Fitting a nanobody to a Thermoprotei transcriptional regulator

A surface that mixes charges with greasy side chains poses an awkward problem: a binder has to cover the nonpolar parts without stranding polar groups away from water. The site on this transcriptional regulator from Thermoprotei was such a surface, a helical patch where arginine and glutamate lay beside tyrosine, valine and leucine.

The target sequence was: MGLVSSLSDKVAEVLSSKTRVKILKLLCEHGSLNISAIVRLTKLNHKVVKKGLQYLIEQGVIYEISLGRVKTYRLNPANPVARVIYELFTS

The starting binder, a 122-residue nanobody, was: QVQLQESGGGLVQAGGSLRLSCAASGRTDSISRMGWFRQAPGKEREFVAAVMRLIGKTYNADSVKGRFTISRDNAKNTVSLQMNSLKPEDTAVYYCAAQVFGTPRPDEYDYWGQGTQVTVSS

Computed backbone of the complex, before any changes:
Amino acid sequence: MGLVSSLSDKVAEVLSSKTRVKILKLLCEHGSLNISAIVRLTKLNHKVVKKGLQYLIEQGVIYEISLGRVKTYRLNPANPVARVIYELFTS
Amino acid sequence: QVQLQESGGGLVQAGGSLRLSCAASGRTDSISRMGWFRQAPGKEREFVAAVMRLIGKTYNADSVKGRFTISRDNAKNTVSLQMNSLKPEDTAVYYCAAQVFGTPRPDEYDYWGQGTQVTVSS
Repeated sequence: MGLVSSLSDKVAEVLSSKTRVKILKLLCEHGSLNISAIVRLTKLNHKVVKKGLQYLIEQGVIYEISLGRVKTYRLNPANPVARVIYELFTS
Repeated sequence: QVQLQESGGGLVQAGGSLRLSCAASGRTDSISRMGWFRQAPGKEREFVAAVMRLIGKTYNADSVKGRFTISRDNAKNTVSLQMNSLKPEDTAVYYCAAQVFGTPRPDEYDYWGQGTQVTVSS
């Protein structure tokens, strides 16, 4: 359980979905985006994007900010997996 | 929230070596990249070298490749710049800089040290 550093295993799991990779790359590039922008930029189905976002929120890799009715998503700087992913995609 | 303190500058003869060090304190877990910049009198500040905190990838300006080596020690929150084969053209004030999470512009650093003078005599 601790032999394979849980960080590297968690990073691999998060990045095992093309949807999640596309979302994360966009968030690294743009800082934050709402779901409509993510759907438009990834050219993926809205349901697929929403499931990817829900997974990333559940794992604590991203978080949601609400500004009135507008919801935006960004990488969570407190999460070690998010920090590694940020460095990978901005290297 | 992040403070940077440089050390190791000074006067050295051409062909010599010098090692700069930069200690980071404060919210160091927010740092994604640390680097060195330099500015000679009358010139614009220029990039020298950088290293990513977690993945360890390094970058060097072409003008210093093969001569300067950046390294990091995450346990001490320090980066170092080993400068070999120094030339008079390397004379400048050297600045440590840190980029924090969420600012993915490689030339935009959020925190800066006060600078340390490196003077290379002929």

Residues were numbered sequentially along each chain, with no antibody numbering scheme. Nothing was measured in a lab, and every structure and outcome here was a computed prediction.

All three binding loops reached the target at the start. In CDR1, S32 rested on target Y86, and R33 hydrogen-bonded to the backbone of target T90. In CDR2, M52, L54 and I55 gathered around target E87. In CDR3, F101 lay against a patch including target P77, R83 and Y86, while the backbones of G102 and T103 hydrogen-bonded to that same tyrosine. A script chose the mutations and applied each set to the incumbent, the best design so far.

Trial 1. Predicted affinity after S32L/G102L stood far below that of the starting design. Both original residues had touched target Y86, the serine through packing and the glycine through its backbone. The mutant could not be placed reliably on the target. Two leucines may have crowded the tyrosine, or CDR3 may have needed glycine's flexibility, but the effects could not be separated.

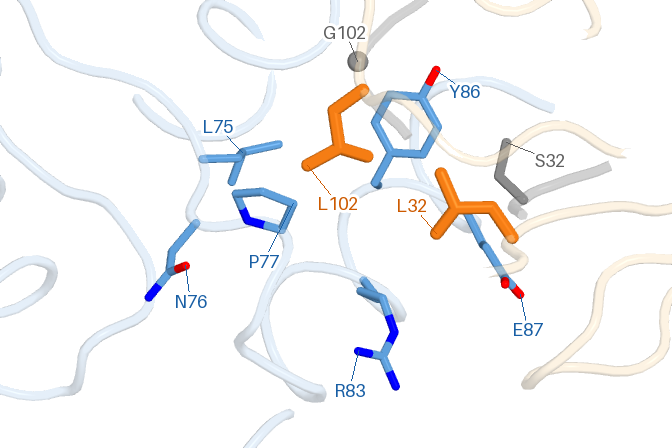
Binder mutations S32L/G102L near target P77, R83, Y86 and E87, with old side chains in gray, new ones in orange and target residues in blue. In every panel, a dashed line is a polar contact in that particular model; a bond that most other predictions lack is treated as absent in the text.

Trial 2. For M52N in CDR2, the computed verdict on binding was much worse. Methionine had packed against target E87 and S91, and with asparagine no trustworthy complex emerged. Since this mutation came alone, it suggested that a short, polar amide was a poor substitute for a long, nonpolar packing surface.

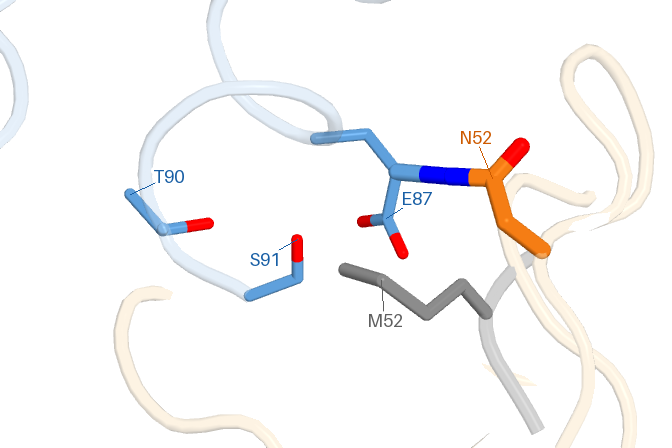
Binder mutation M52N beside target E87, T90 and S91.

Trial 3. Against the incumbent, M52N/F101W likely lost on binding, and by a wide margin. Binder F101 had touched target L75, N76, P77, A82, R83 and Y86, but the mutant's position was too uncertain to say where tryptophan went. M52N had been damaging by itself, so this showed only that the larger ring did not rescue it.

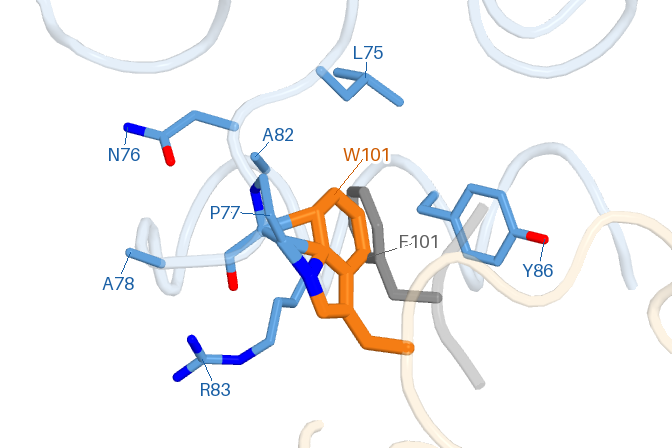
Binder mutation F101W with target L75, P77, A82, R83 and Y86.

Trial 4. The modelled affinity conferred by R33Y/Y59L badly trailed that of the incumbent. Binder R33 had bonded to the backbone of target T90, whereas Y59 in CDR2 only grazed target S91. No dependable binding arrangement remained. Losing arginine's long, flexible hydrogen-bond donor was a plausible cause, although the pair left that unproven.

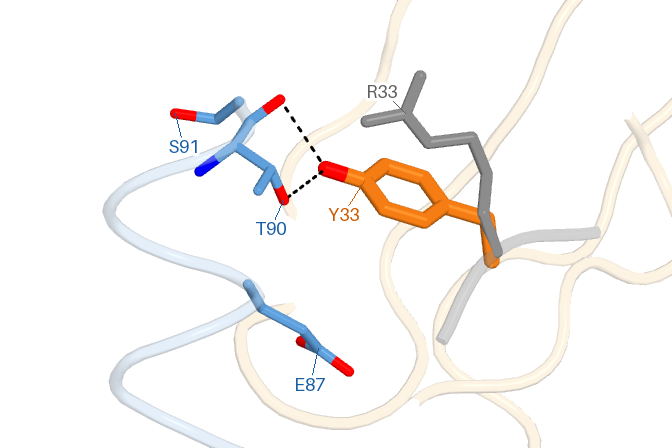
Binder mutation R33Y near target E87, T90 and S91.

Trial 5. Upon R53K/F101W, the complex was predicted to form less readily. Binder R53 in CDR2 had sat near the like charge of target R83; lysine kept the positive charge and just brushed target E87. Tryptophan retained most of phenylalanine's neighbours but lost target A82. Its bulkier ring may have fitted less well, though either mutation could have been responsible.

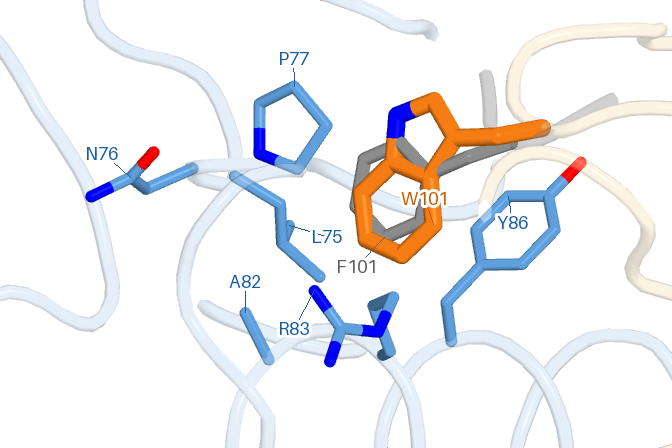
Binder mutation F101W among target L75, N76, P77, A82, R83 and Y86.

Trial 6. After S32H/I55L, expected affinity stood far below the incumbent's. Binder I55 had packed against target E87 and L88 and bonded to E87 through its backbone, while S32 lay against target Y86. The new contacts could not be read with confidence. As in trial 1, a larger residue at binder position 32 accompanied the loss, hinting at limited room there.

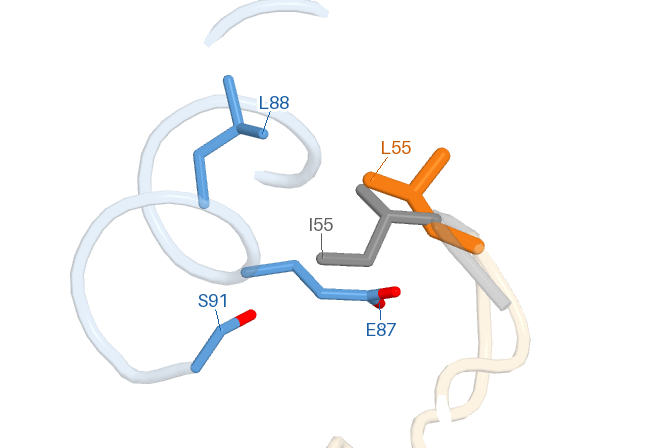
Binder mutation I55L beside target E87, L88 and S91.

Trial 7. With M52F/F101I in the binder, predicted binding held about steady. F52 kept methionine's contacts with target E87 and S91 and added T90. I101 covered only target P77, R83 and Y86, and the bond from binder G102 to Y86 disappeared. Both hydrophobic replacements may have been tolerated, or a gain may have offset a loss. The starting design stayed on.

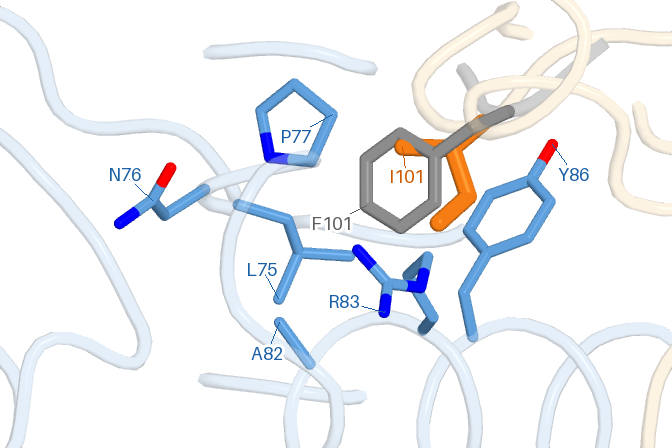
Binder mutation F101I with target L75, P77, R83 and Y86.

Trial 8. F101V alone likely won on binding in the prediction, and it became the incumbent. Valine kept target P77, R83 and Y86 while giving up L75, N76 and A82, and binder G102 lost its bond to Y86. In exchange, binder R33 gained a hydrogen bond to target T90, binder Q99 bonded to target Y86, and binder P104 settled against target H30. The change apparently let the surrounding loops seat more favorably.

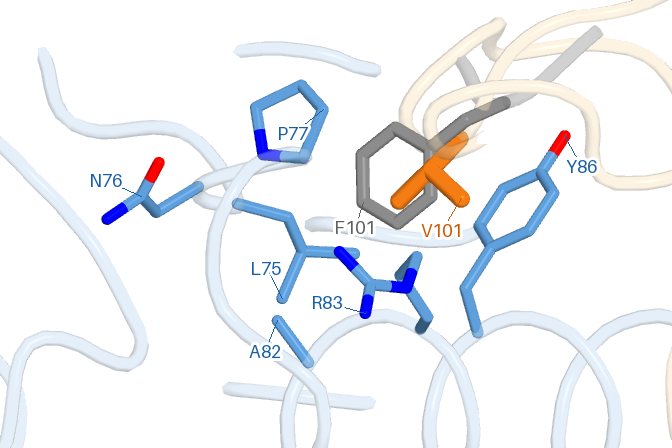
Binder mutation F101V among target L75, N76, P77, A82, R83 and Y86.

Trial 9. The computed affinity of I55R/T103M fell far short of the new incumbent's. Binder I55 had lain against target E87 and L88, and the T103 backbone had bonded to target Y86. The mutant found no convincing placement. Arginine near a glutamate can look attractive, but here it may have sacrificed nonpolar packing on L88; the methionine's share was unknown.

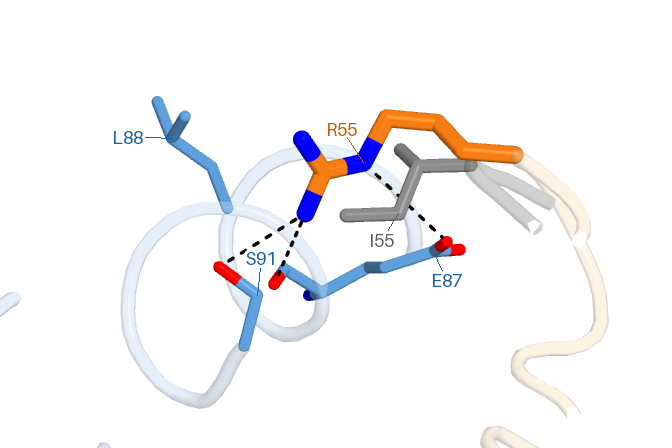
Binder mutation I55R near target E87, L88 and S91.

Trial 10. Upon S30D in CDR1, the modelled complex formed about as readily as before. Serine had skimmed target P77, and aspartate packed against it more fully. Proline offers a carboxylate neither an opposite charge nor a hydrogen-bond donor, which may explain why closer contact brought no clear benefit. The mutation was not kept.

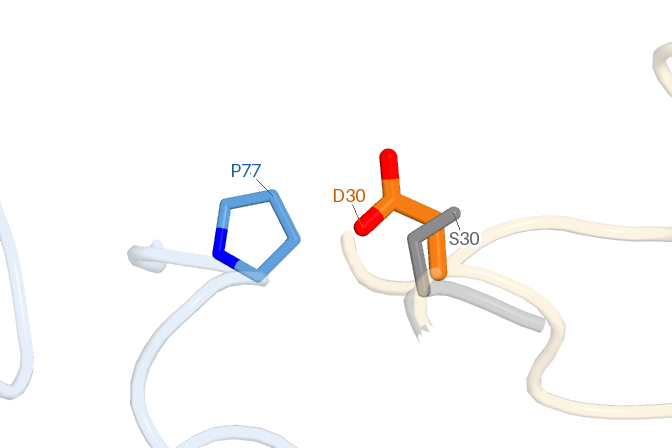
Binder mutation S30D beside target P77.

Trial 11. Predicted affinity after D29S/V101W stood far below the incumbent's. In CDR1, D29 had lightly touched target R83, and serine bonded to it through the backbone. Tryptophan added target L75 and A82 to valine's contacts, but the gains made by binder R33, Q99 and P104 in trial 8 vanished. The large ring may have undone that seating, although the removal of a negative charge near R83 could also have mattered.

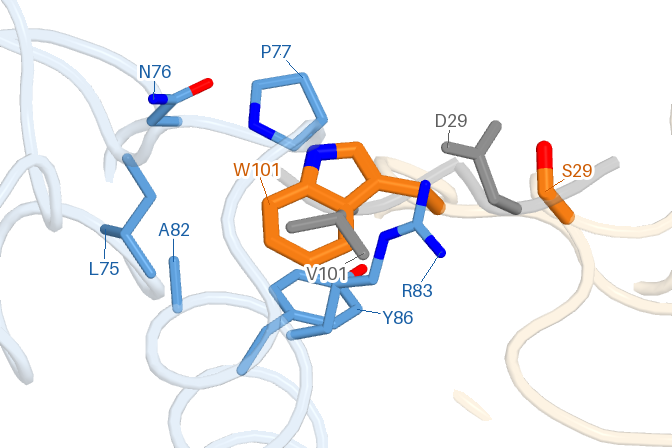
Binder mutations D29S/V101W with target L75, P77, A82, R83 and Y86.

Trial 12. The verdict on S32A/P106K was improved predicted binding, and both mutations joined F101V in the incumbent. Alanine packed against target Y86 as serine had, offering the ring a similarly small but less polar neighbour. In CDR3, P106 had grazed target T90, while lysine found no consistent partner. The contacts did not reveal which change helped.

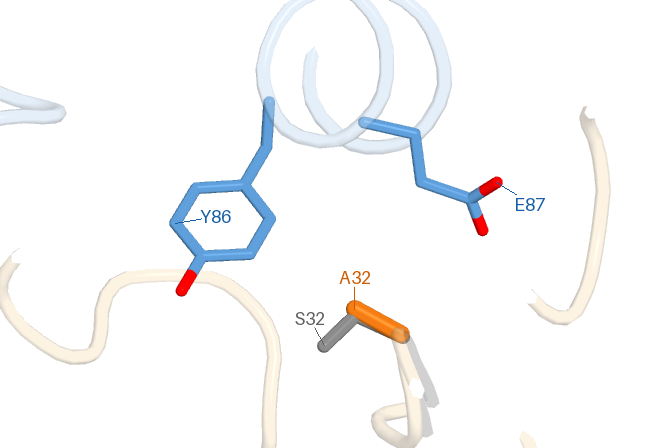
Binder mutation S32A beside target Y86 and E87.

Trial 13. Against that incumbent, S30D/T103Y was predicted to lose on binding. Binder position 30 only skimmed target P77 before and after, and position 103 kept its backbone bond to target Y86, so the contacts left the loss unexplained. The earlier neutrality of S30D cast some suspicion on the new tyrosine, though the background had since changed.

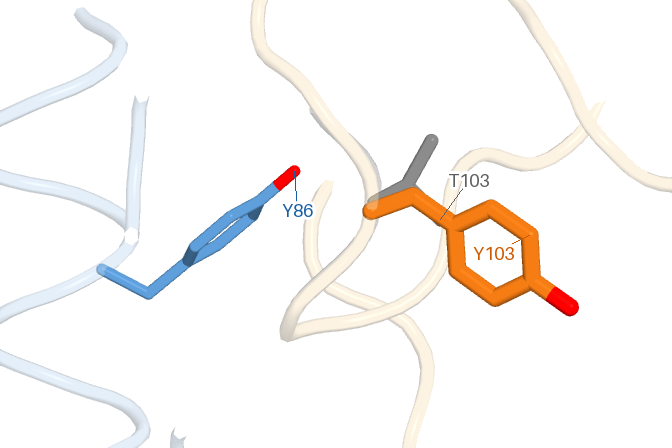
Binder mutation T103Y next to target Y86.

Trial 14. The expected affinity conferred by R33S trailed the incumbent's by a large margin. The hydrogen bond to the backbone of target T90 went, and serine made no lasting contact in its place. Binder Q99 also lost its bond to target Y86. This single mutation showed that the position mattered, probably because serine was too short to span the gap.

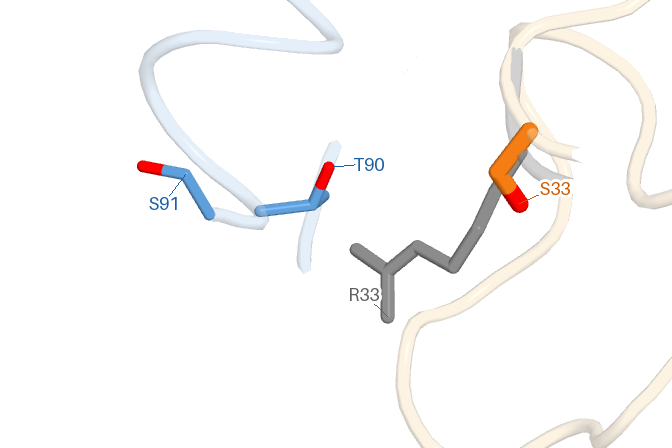
Binder mutation R33S near target T90 and S91.

Trial 15. Upon M52N/T103N, the complex was computed to form much less readily. N52 still touched target E87 and replaced packing on S91 with a hydrogen bond, while N103 preserved the backbone bond to target Y86. Binder R33, however, lost its hold on the target T90 backbone. Consistent with trial 2, a new polar bond seemed a poor trade for methionine's packing, though T103N may have contributed.

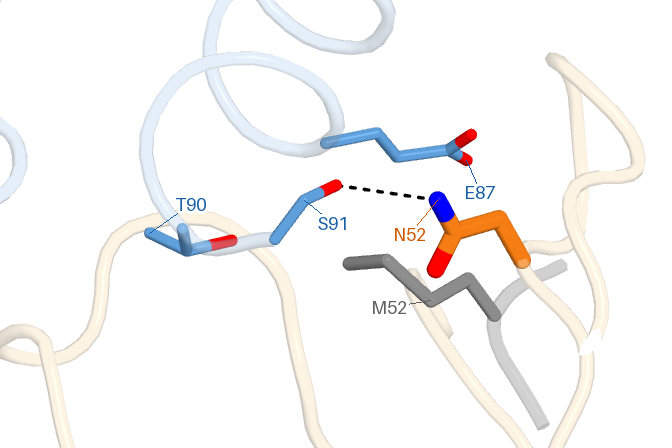
Binder mutation M52N with target E87, T90 and S91.

Trial 16. Modelled affinity after Y59N/V101Y stood above the incumbent's, and both mutations were carried forward. Binder position 59 remained at the fringe of target S91. Y101 kept valine's contacts with target P77, R83 and Y86 and also packed against and hydrogen-bonded to E87, while binder Q99 lost its bond to Y86. A tyrosine hydroxyl suits a carboxylate and offers something phenylalanine lacks, a plausible source of the gain, although Y59N was never tested alone.

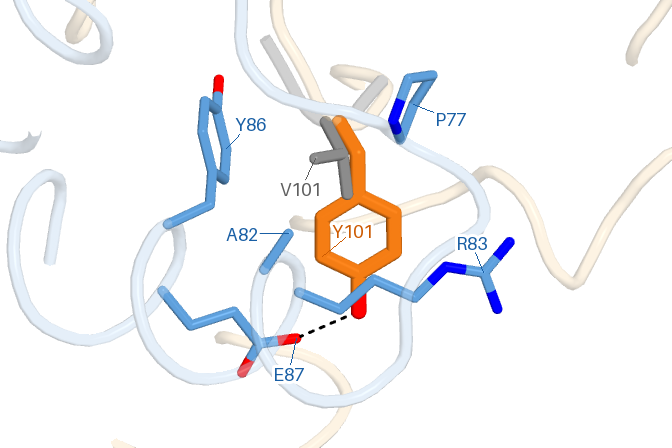
Binder mutation V101Y among target P77, R83, Y86 and E87.

Trial 17. Against the updated incumbent, S30N/I55L likely tied on predicted binding and was not kept. N30 turned a glancing contact with target R83 into a hydrogen bond. L55 preserved isoleucine's interactions with target E87 and L88 and added V84, and the backbone of binder V100 bonded to target Y86. These additions brought no net gain, but leucine's acceptability here pointed toward S32H as the problem in trial 6.

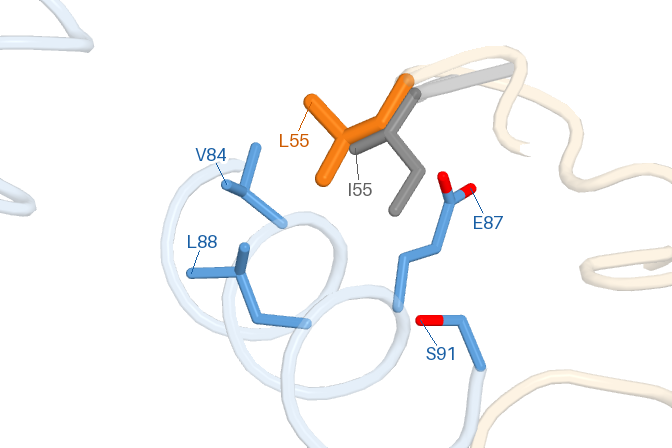
Binder mutation I55L beside target V84, E87, L88 and S91.

Trial 18. The predicted affinity of R53G/V100G lagged far behind the incumbent's. G53 removed the like-charge pairing with target R83 and made a backbone bond to E87. G100 in CDR3 made one to target Y86, which valine had hardly touched. Yet binder D29 lost a salt bridge with target R83, and binder M52 slipped off target S91. Two glycines may have loosened the loops enough to outweigh the new bonds.

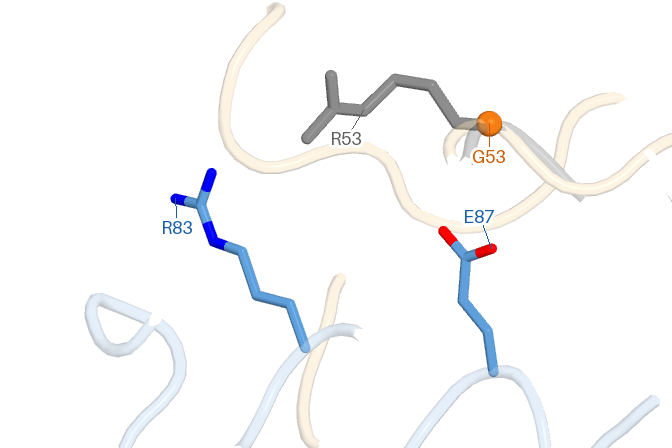
Binder mutation R53G near target R83 and E87.

Trial 19. Upon R33K/R105Y, the complex was expected to form about as readily, and the incumbent stayed. K33 only brushed target T90, giving up arginine's hydrogen bonds. In CDR3, R105 had grazed target C28 and E29, whereas Y105 bonded to E29 backbone to backbone. Binder Q99 and the V100 backbone also gained bonds to target Y86. These may have compensated, or lysine's length and charge may have preserved something that serine could not.

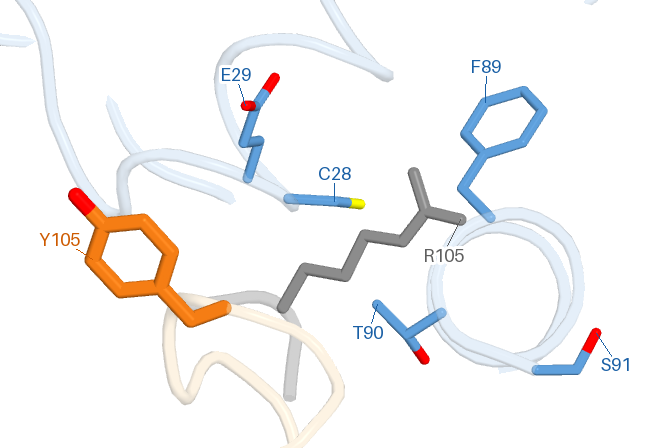
Binder mutation R105Y with target C28, E29, F89 and T90.

The best design overall came from trial 16 and carried S32A/Y59N/F101Y/P106K relative to the start. Its predicted binding was far better than the starting nanobody's, and its interface was modelled with confidence. In that complex, binder D29 formed a salt bridge with target R83, binder P104 lay against target H30 and G31, and binder K106 now rested on target T90.

Its sequence was: QVQLQESGGGLVQAGGSLRLSCAASGRTDSIARMGWFRQAPGKEREFVAAVMRLIGKTNNADSVKGRFTISRDNAKNTVSLQMNSLKPEDTAVYYCAAQVYGTPRKDEYDYWGQGTQVTVSS

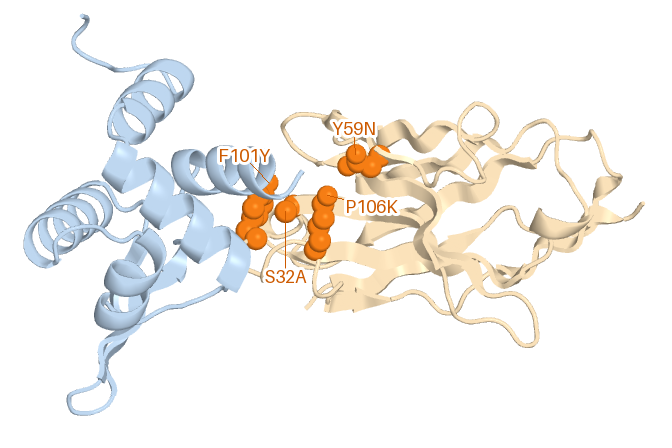
The whole final complex, with the target in pale blue, the binder in pale orange and the side chains of S32A/Y59N/F101Y/P106K as orange spheres.

Taken together, the predictions favored a binder that gripped target R83, Y86, E87 and T90 with all three loops. At binder position 101, they favored packing on target P77, R83 and Y86, through either a compact valine or, in the best design, a tyrosine that also bonded to E87. Position 32 did best with a small side chain against target Y86. Position 33 suited a long, positive one reaching target T90, with arginine retained and lysine tolerated alongside R105Y.

In CDR2, the predictions favored sizeable hydrophobic residues around target E87: methionine or perhaps phenylalanine at 52, and isoleucine or leucine at 55. Backbone hydrogen bonds from binder L54 and I55 to target E87, and from binder T103 to target Y86, completed the core.

The clearest binder changes to avoid were M52N and R33S, each costly alone. Paired mutations also argued, less directly, against bulk at 32, tryptophan at 101, arginine at 55, glycines at 53 and 100, and replacing T103. Extra contacts at a mutated residue were no guarantee of better predicted binding, which seemed to depend just as much on how the neighbouring loops sat against the target.